# Side-chain changes in a minibinder against a multidrug resistance operon repressor

This site on the multidrug resistance operon repressor from Methanobacteriaceae poses a problem of mixed chemistry. An acidic N-terminal loop leads into a helix bearing greasy and basic side chains, and a second patch sets opposite charges side by side. A binder has to cover the nonpolar surface while accommodating those charges.

Target sequence: MEYVFDESDLFYQFMKISHKLRKMIQNKLKCFDISFEQWHMLYFIYQNEGCNQKMLSKASKRDTGAITRSLNTLENKNLIERKSSFQDKREFLIYLTDKSLNLFKETSKLMLQNSQEIKNIFTKNELEMLFYLLDKLDSNL

Starting binder, 78 residues in three helices: GIDDWTDDENAAYSDRLIRRAEEVLASGSRDREELATTANDLYFLMARLFGNPAGYMMERFEAAQRLWKRLLAALRAL

Co-folded model of the target and the binder:
Amino acid sequence: MEYVFDESDLFYQFMKISHKLRKMIQNKLKCFDISFEQWHMLYFIYQNEGCNQKMLSKASKRDTGAITRSLNTLENKNLIERKSSFQDKREFLIYLTDKSLNLFKETSKLMLQNSQEIKNIFTKNELEMLFYLLDKLDSNL
Amino acid sequence: GIDDWTDDENAAYSDRLIRRAEEVLASGSRDREELATTANDLYFLMARLFGNPAGYMMERFEAAQRLWKRLLAALRAL
């Protein structure tokens, strides 16, 4: 095959922009000593407190080994606690600590500010057109 | 299938493709088929890394992107 994907490829452009947006978030999270992936795991636990490791693996589409390593790291940072299940003592249920709840309060402000910073690149009319074009693309895929 | 790969398997696959691209560039290859295939492998690697947001490997994405651009330049120089 002689076809070569290059910078004119729209999918590449979306990958590039998405990567830059992730990097912006990761840079803002640096001062909290967590990665965006760790923040995302904490957010999922926040939405599903008292979940087990199997639920986290299924919902995140990550293997159980990867989840175990992530949970160990978060526990070592005192961001989660594991408690034995009342119904099955071999099962651990996962909870956020007060430290991680406070971290969420602060990082939620950063996420909102980050979202506003991105929107401020555009005029109001430009932003409306951007969302119109994104919706057009989404509707036709 | 590759959709069921562990994070370790994805990392190993990524590292293998990155090493291959480094080797092709270091060899000074002028083989269009080799350069094109290697560039496309990195494009699809970027797509795969992009599609795994929970286990996103940012440094590997950046390495693939950098090498991909170098392979494109090598192709244009033929």

All structures and effects here come from prediction, with no binding measured. Every change is in the binder, and each mutant is compared with the parent sequence, the best design up to that point.

## E33V and Y43T

The E33V/Y43T mutant should bind much less avidly than the parent sequence. In helix 2, binder E33 lies near the like-charged target E2, while binder Y43 rests on target F5, D9 and M15 and hydrogen-bonds to D9. Threonine probably cannot span that surface, but the mutant's placement is too uncertain to show new contacts or assign blame.

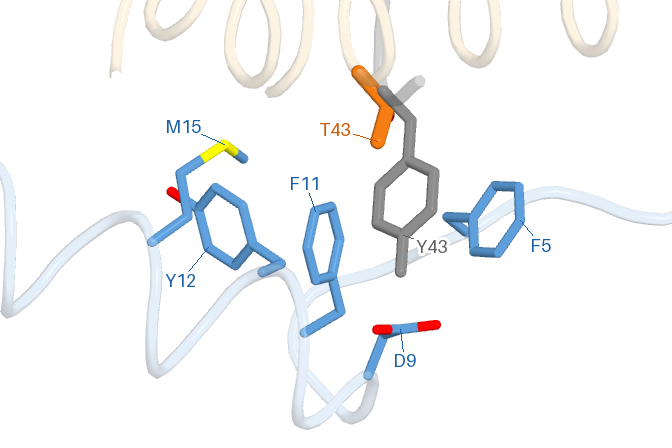
Y43T beside target F5, D9, F11, Y12 and M15, with the old side chain gray, the new one orange and the target's residues blue. Dashes in these pictures mark polar contacts in a single prediction; the text goes by what most predictions agree on, which may be fewer bonds.

## D7E and F61W

Bottom line on D7E/F61W: improved predicted binding. In helix 1, glutamate keeps the aspartate's salt bridge to target R62, backbone hydrogen bond to the like-charged D63 and contact with A66. In helix 3, tryptophan covers target M15 and H19 as phenylalanine does and also reaches K16. The larger ring may help, though neither change is tested alone. Both enter the parent sequence.

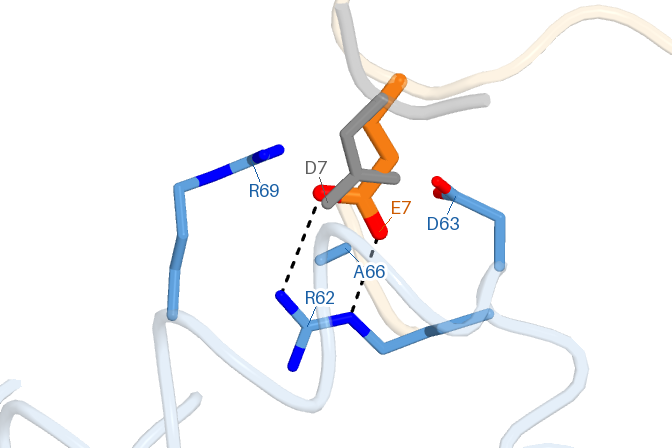
D7E with target R62, D63, A66 and R69.

## E7N and R76Y

The predicted outcome for E7N/R76Y is a loss of affinity. Binder E7 pairs with target R62, and binder R76, in helix 3, pairs with the target's own E7. Neither neutral replacement holds a lasting contact, so the lost salt bridges are a likely cause.

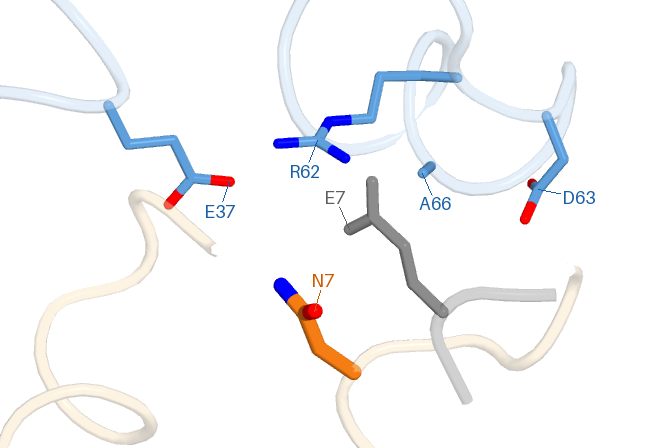
E7N with target E37, R62, D63 and A66.

## E7K and L72F

The E7K/L72F mutant should bind far more weakly than the parent sequence. Lysine brings positive charge toward target R62 and finds no stable partner, and binder D8 loses its bridge to target R69. Phenylalanine in helix 3 extends leucine's contact with target D6 to Y3 and F5, evidently without making up the loss.

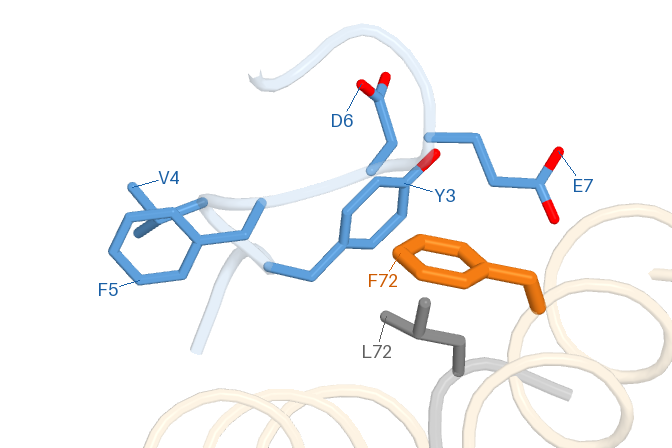
L72F with target Y3, V4, F5, D6 and E7.

## T6N and L72Y

Bottom line on T6N/L72Y: much poorer predicted binding. Asparagine, in the loop before helix 1, touches target D63 as threonine does. Tyrosine keeps target D6 and adds V4, while binder K69 replaces R76 as the partner of target E7. These modest shifts do not explain so large a drop.

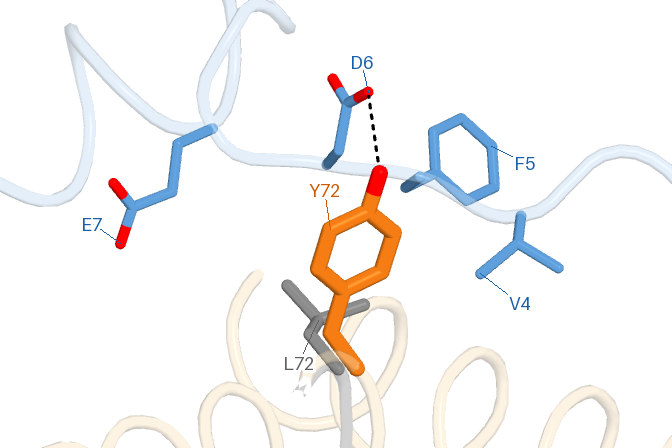
L72Y with target V4, F5, D6 and E7.

## E7D and Y56H

For E7D/Y56H, the prediction is essentially no change in affinity. Aspartate keeps the links to target R62 and D63 but falls short of A66. In the loop before helix 3, histidine gives up tyrosine's hydrogen bond to target H19 and its contact with R22. Binder P53 newly meets target E37 and R62, perhaps compensating. The parent sequence stays.

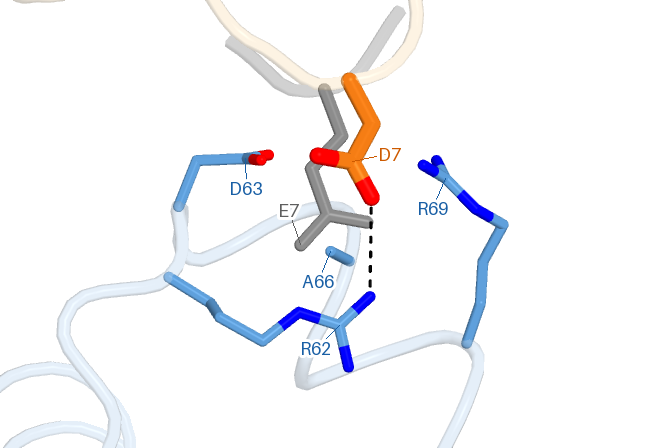
E7D with target R62, D63, A66 and R69.

## E7Y and L72H

The E7Y/L72H mutant is expected to bind much less tightly than the parent sequence. Tyrosine abandons target R62 and D63 to lie against R69, which loses its bridge to binder D8. Histidine keeps target D6, adds V4 and hydrogen-bonds to the F5 backbone, while binder W68 loses its bond there. Disruption at both ends of the interface may account for the drop.

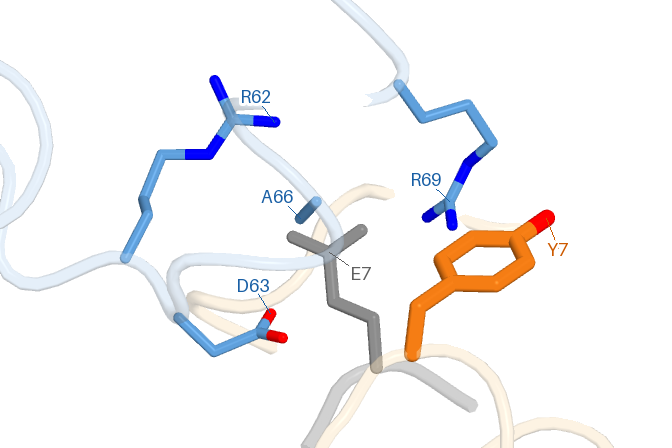
E7Y with target R62, D63, A66 and R69.

## A47V and Q65Y

Bottom line on A47V/Q65Y: poorer predicted binding. Valine in helix 2 adds target M15 to alanine's contact with F11. Tyrosine in helix 3 leans on target Y12 without glutamine's hydrogen bond. Binder M46 also loses target Y12, and binder E62 loses target H19, suggesting that the added bulk unsettles neighbouring contacts.

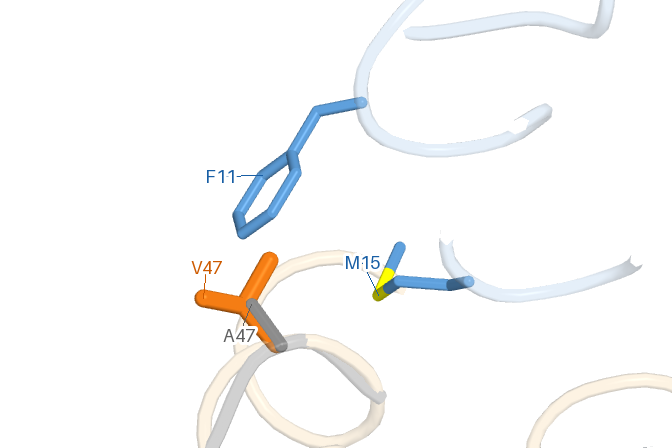
A47V with target F11 and M15.

## E33R and L72E

A loss of affinity is predicted for E33R/L72E. Binder E33 only grazes target M1 here, and arginine makes no lasting contact. Glutamate at 72 still touches target D6 but now sets acid against acid. That repulsion may be why binder N40 loses its hold on target F5.

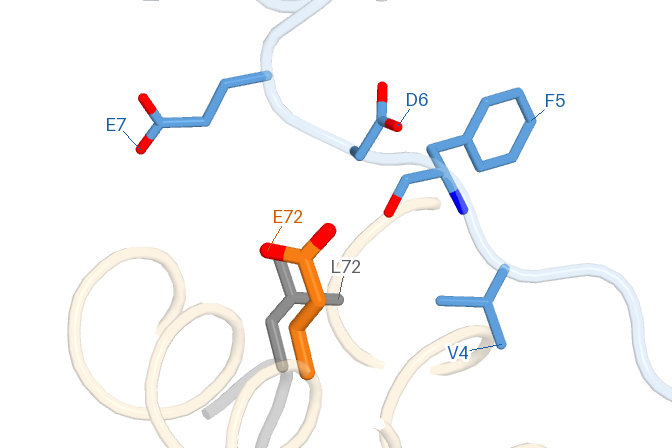
L72E with target V4, F5, D6 and E7.

## F44Y and A54F

The F44Y/A54F mutant should bind more avidly than the parent sequence. Tyrosine in helix 2 keeps phenylalanine's contact with target F5. In the following loop, alanine reaches only target R62, whereas phenylalanine spreads across target H40, F44, S60 and R62, though without alanine's backbone hydrogen bond. The added coverage is the likelier source of the gain, but it is not isolated. Both changes are carried forward.

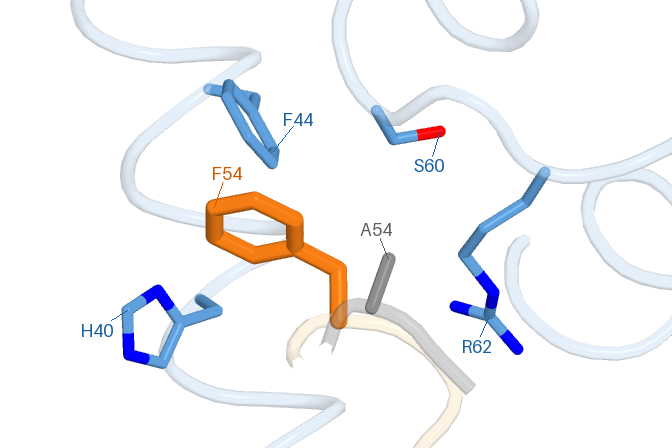
A54F with target H40, F44, S60 and R62.

## N40L and E62H

Bottom line on N40L/E62H: far poorer predicted binding. Binder N40, in helix 2, hydrogen-bonds to the backbone of target Y3 and F5, whereas leucine can only rest against F5. Binder E62, in helix 3, hydrogen-bonds to target H19 and pairs with K23, whereas histidine just brushes H19. Binder Y56 loses target H19 too. Either set of lost polar links could be responsible.

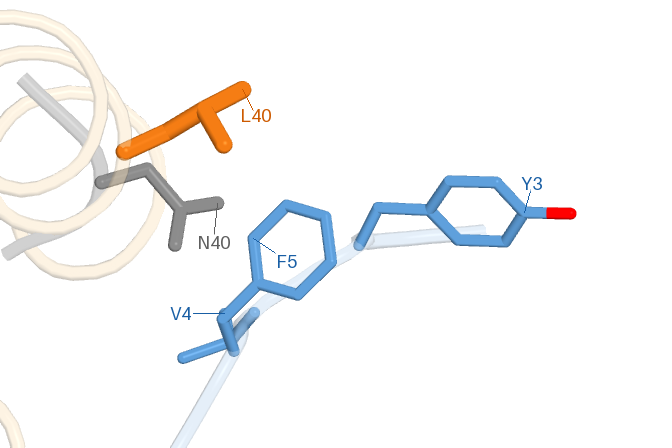
N40L with target Y3, V4 and F5.

## D8Y and F54M

The predicted outcome for D8Y/F54M is reduced affinity. Tyrosine in helix 1 forfeits the salt bridge to target R69 and gains no partner. Methionine leaves the ring's patch around target H40 for E37, and binder Y56 loses target H19 and R22. The lost bridge and the shifted loop may both contribute.

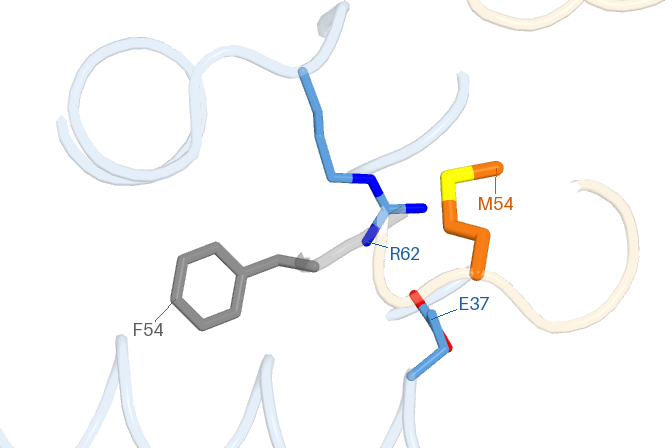
F54M with target E37 and R62, the old binder laid onto the new pose.

## D8I and W68M

The D8I/W68M mutant should bind much less avidly than the parent sequence. Isoleucine cannot pair with target R69. Binder W68, in helix 3, covers target F5, D6, E7 and Y12 and hydrogen-bonds to the F5 backbone. Methionine, with neither a broad ring nor an NH donor, keeps only Y12. Both losses plausibly matter.

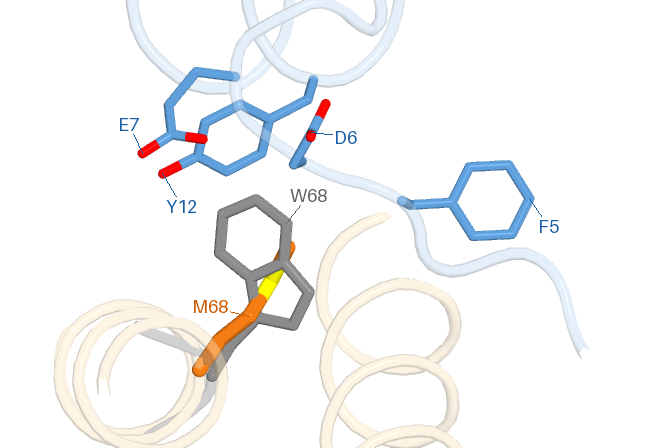
W68M with target F5, D6, E7 and Y12.

## E7Q and W68Y

Bottom line on E7Q/W68Y: much weaker predicted binding. Glutamine retains the backbone bond to target D63 but loses the R62 bridge and the A66 contact. Tyrosine hydrogen-bonds to the backbone of target F5 and D6, yet its ring lies only against Y12. Hydrogen bonds apparently cannot replace the missing charge and packing.

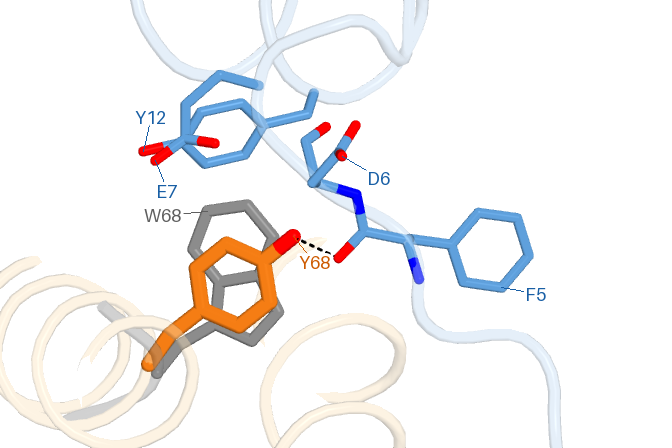
W68Y with target F5, D6, E7 and Y12.

## A36M and F54M

For A36M/F54M, affinity is predicted to stay about the same. In helix 2, alanine merely skims target E2 and V4, while methionine lies along M1 through V4. Methionine at 54 this time keeps target H40, S60 and R62, adding a backbone bond to R62 but losing target F44. Gains and losses may cancel, or methionine may suffice when binder D8 is intact. Neither change is kept.

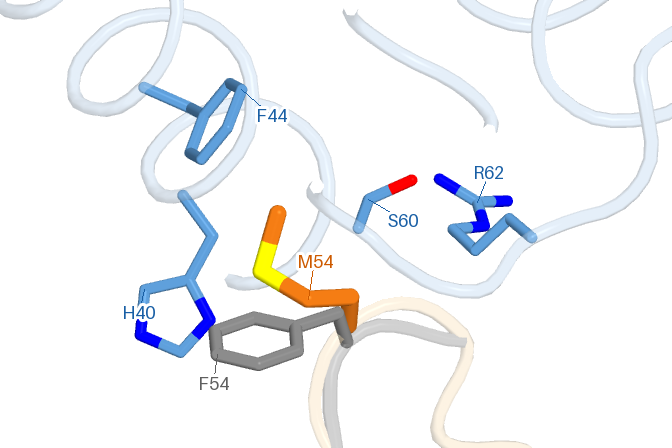
F54M with target H40, F44, S60 and R62.

## I18R and E33R

The I18R/E33R mutant should bind more tightly than the parent sequence. Position 18, in helix 1, has no lasting target contact before or after. Arginine at 33 has none either, but it removes an acid that in this parent lies near target E2. Binder M58 gains target Q26, and binder R76 gains a bridge to target D6. A better charge match to the acidic loop may help, though E33R also appears in the weaker mutant with L72E. Both changes are kept.

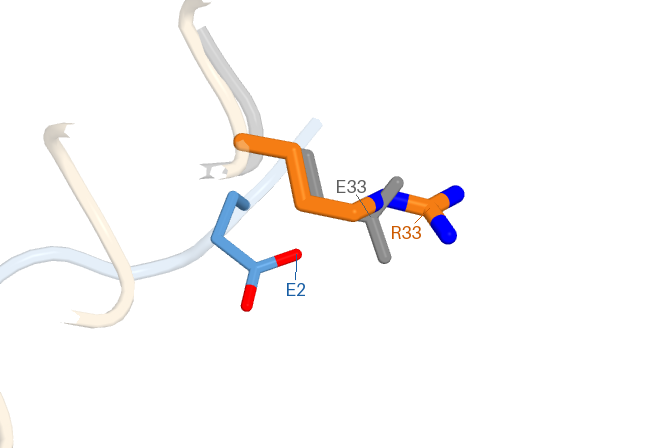
E33R with target E2.

## The resulting design

The best design carries D7E, I18R, E33R, F44Y, A54F and F61W. Its interface is modelled with confidence, and it is predicted to bind far better than the starting binder.

Final sequence: GIDDWTEDENAAYSDRLRRRAEEVLASGSRDRRELATTANDLYYLMARLFGNPFGYMMERWEAAQRLWKRLLAALRAL

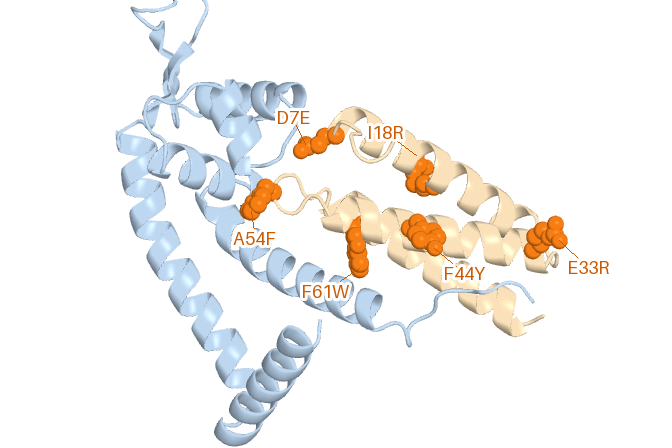
The final complex, target pale blue and binder pale orange, with side chains that differ from the start as orange spheres.

## What this target wants

Because the changes come in pairs, these preferences are inferences. The predictions favor acids at binder positions 7 and 8, facing target R62 and R69. Along the target's N-terminal loop, they favor binder N40 for backbone hydrogen bonds, W68 for bonding and broad packing, leucine at 72 and a positive charge at 76.

Against the target helix from F11 to K23, the favored binder has aromatics at 43, 50 and 61, a small residue at 47, and polar partners E62 and Q65 for target H19 and Y12. A large nonpolar side chain at 54 suits the patch around target H40.

The predictions argue against removing the helix 1 acids, shrinking binder Y43 or W68, and putting a ring or an acid at 72. Extra contact elsewhere tends not to make up for a lost salt bridge.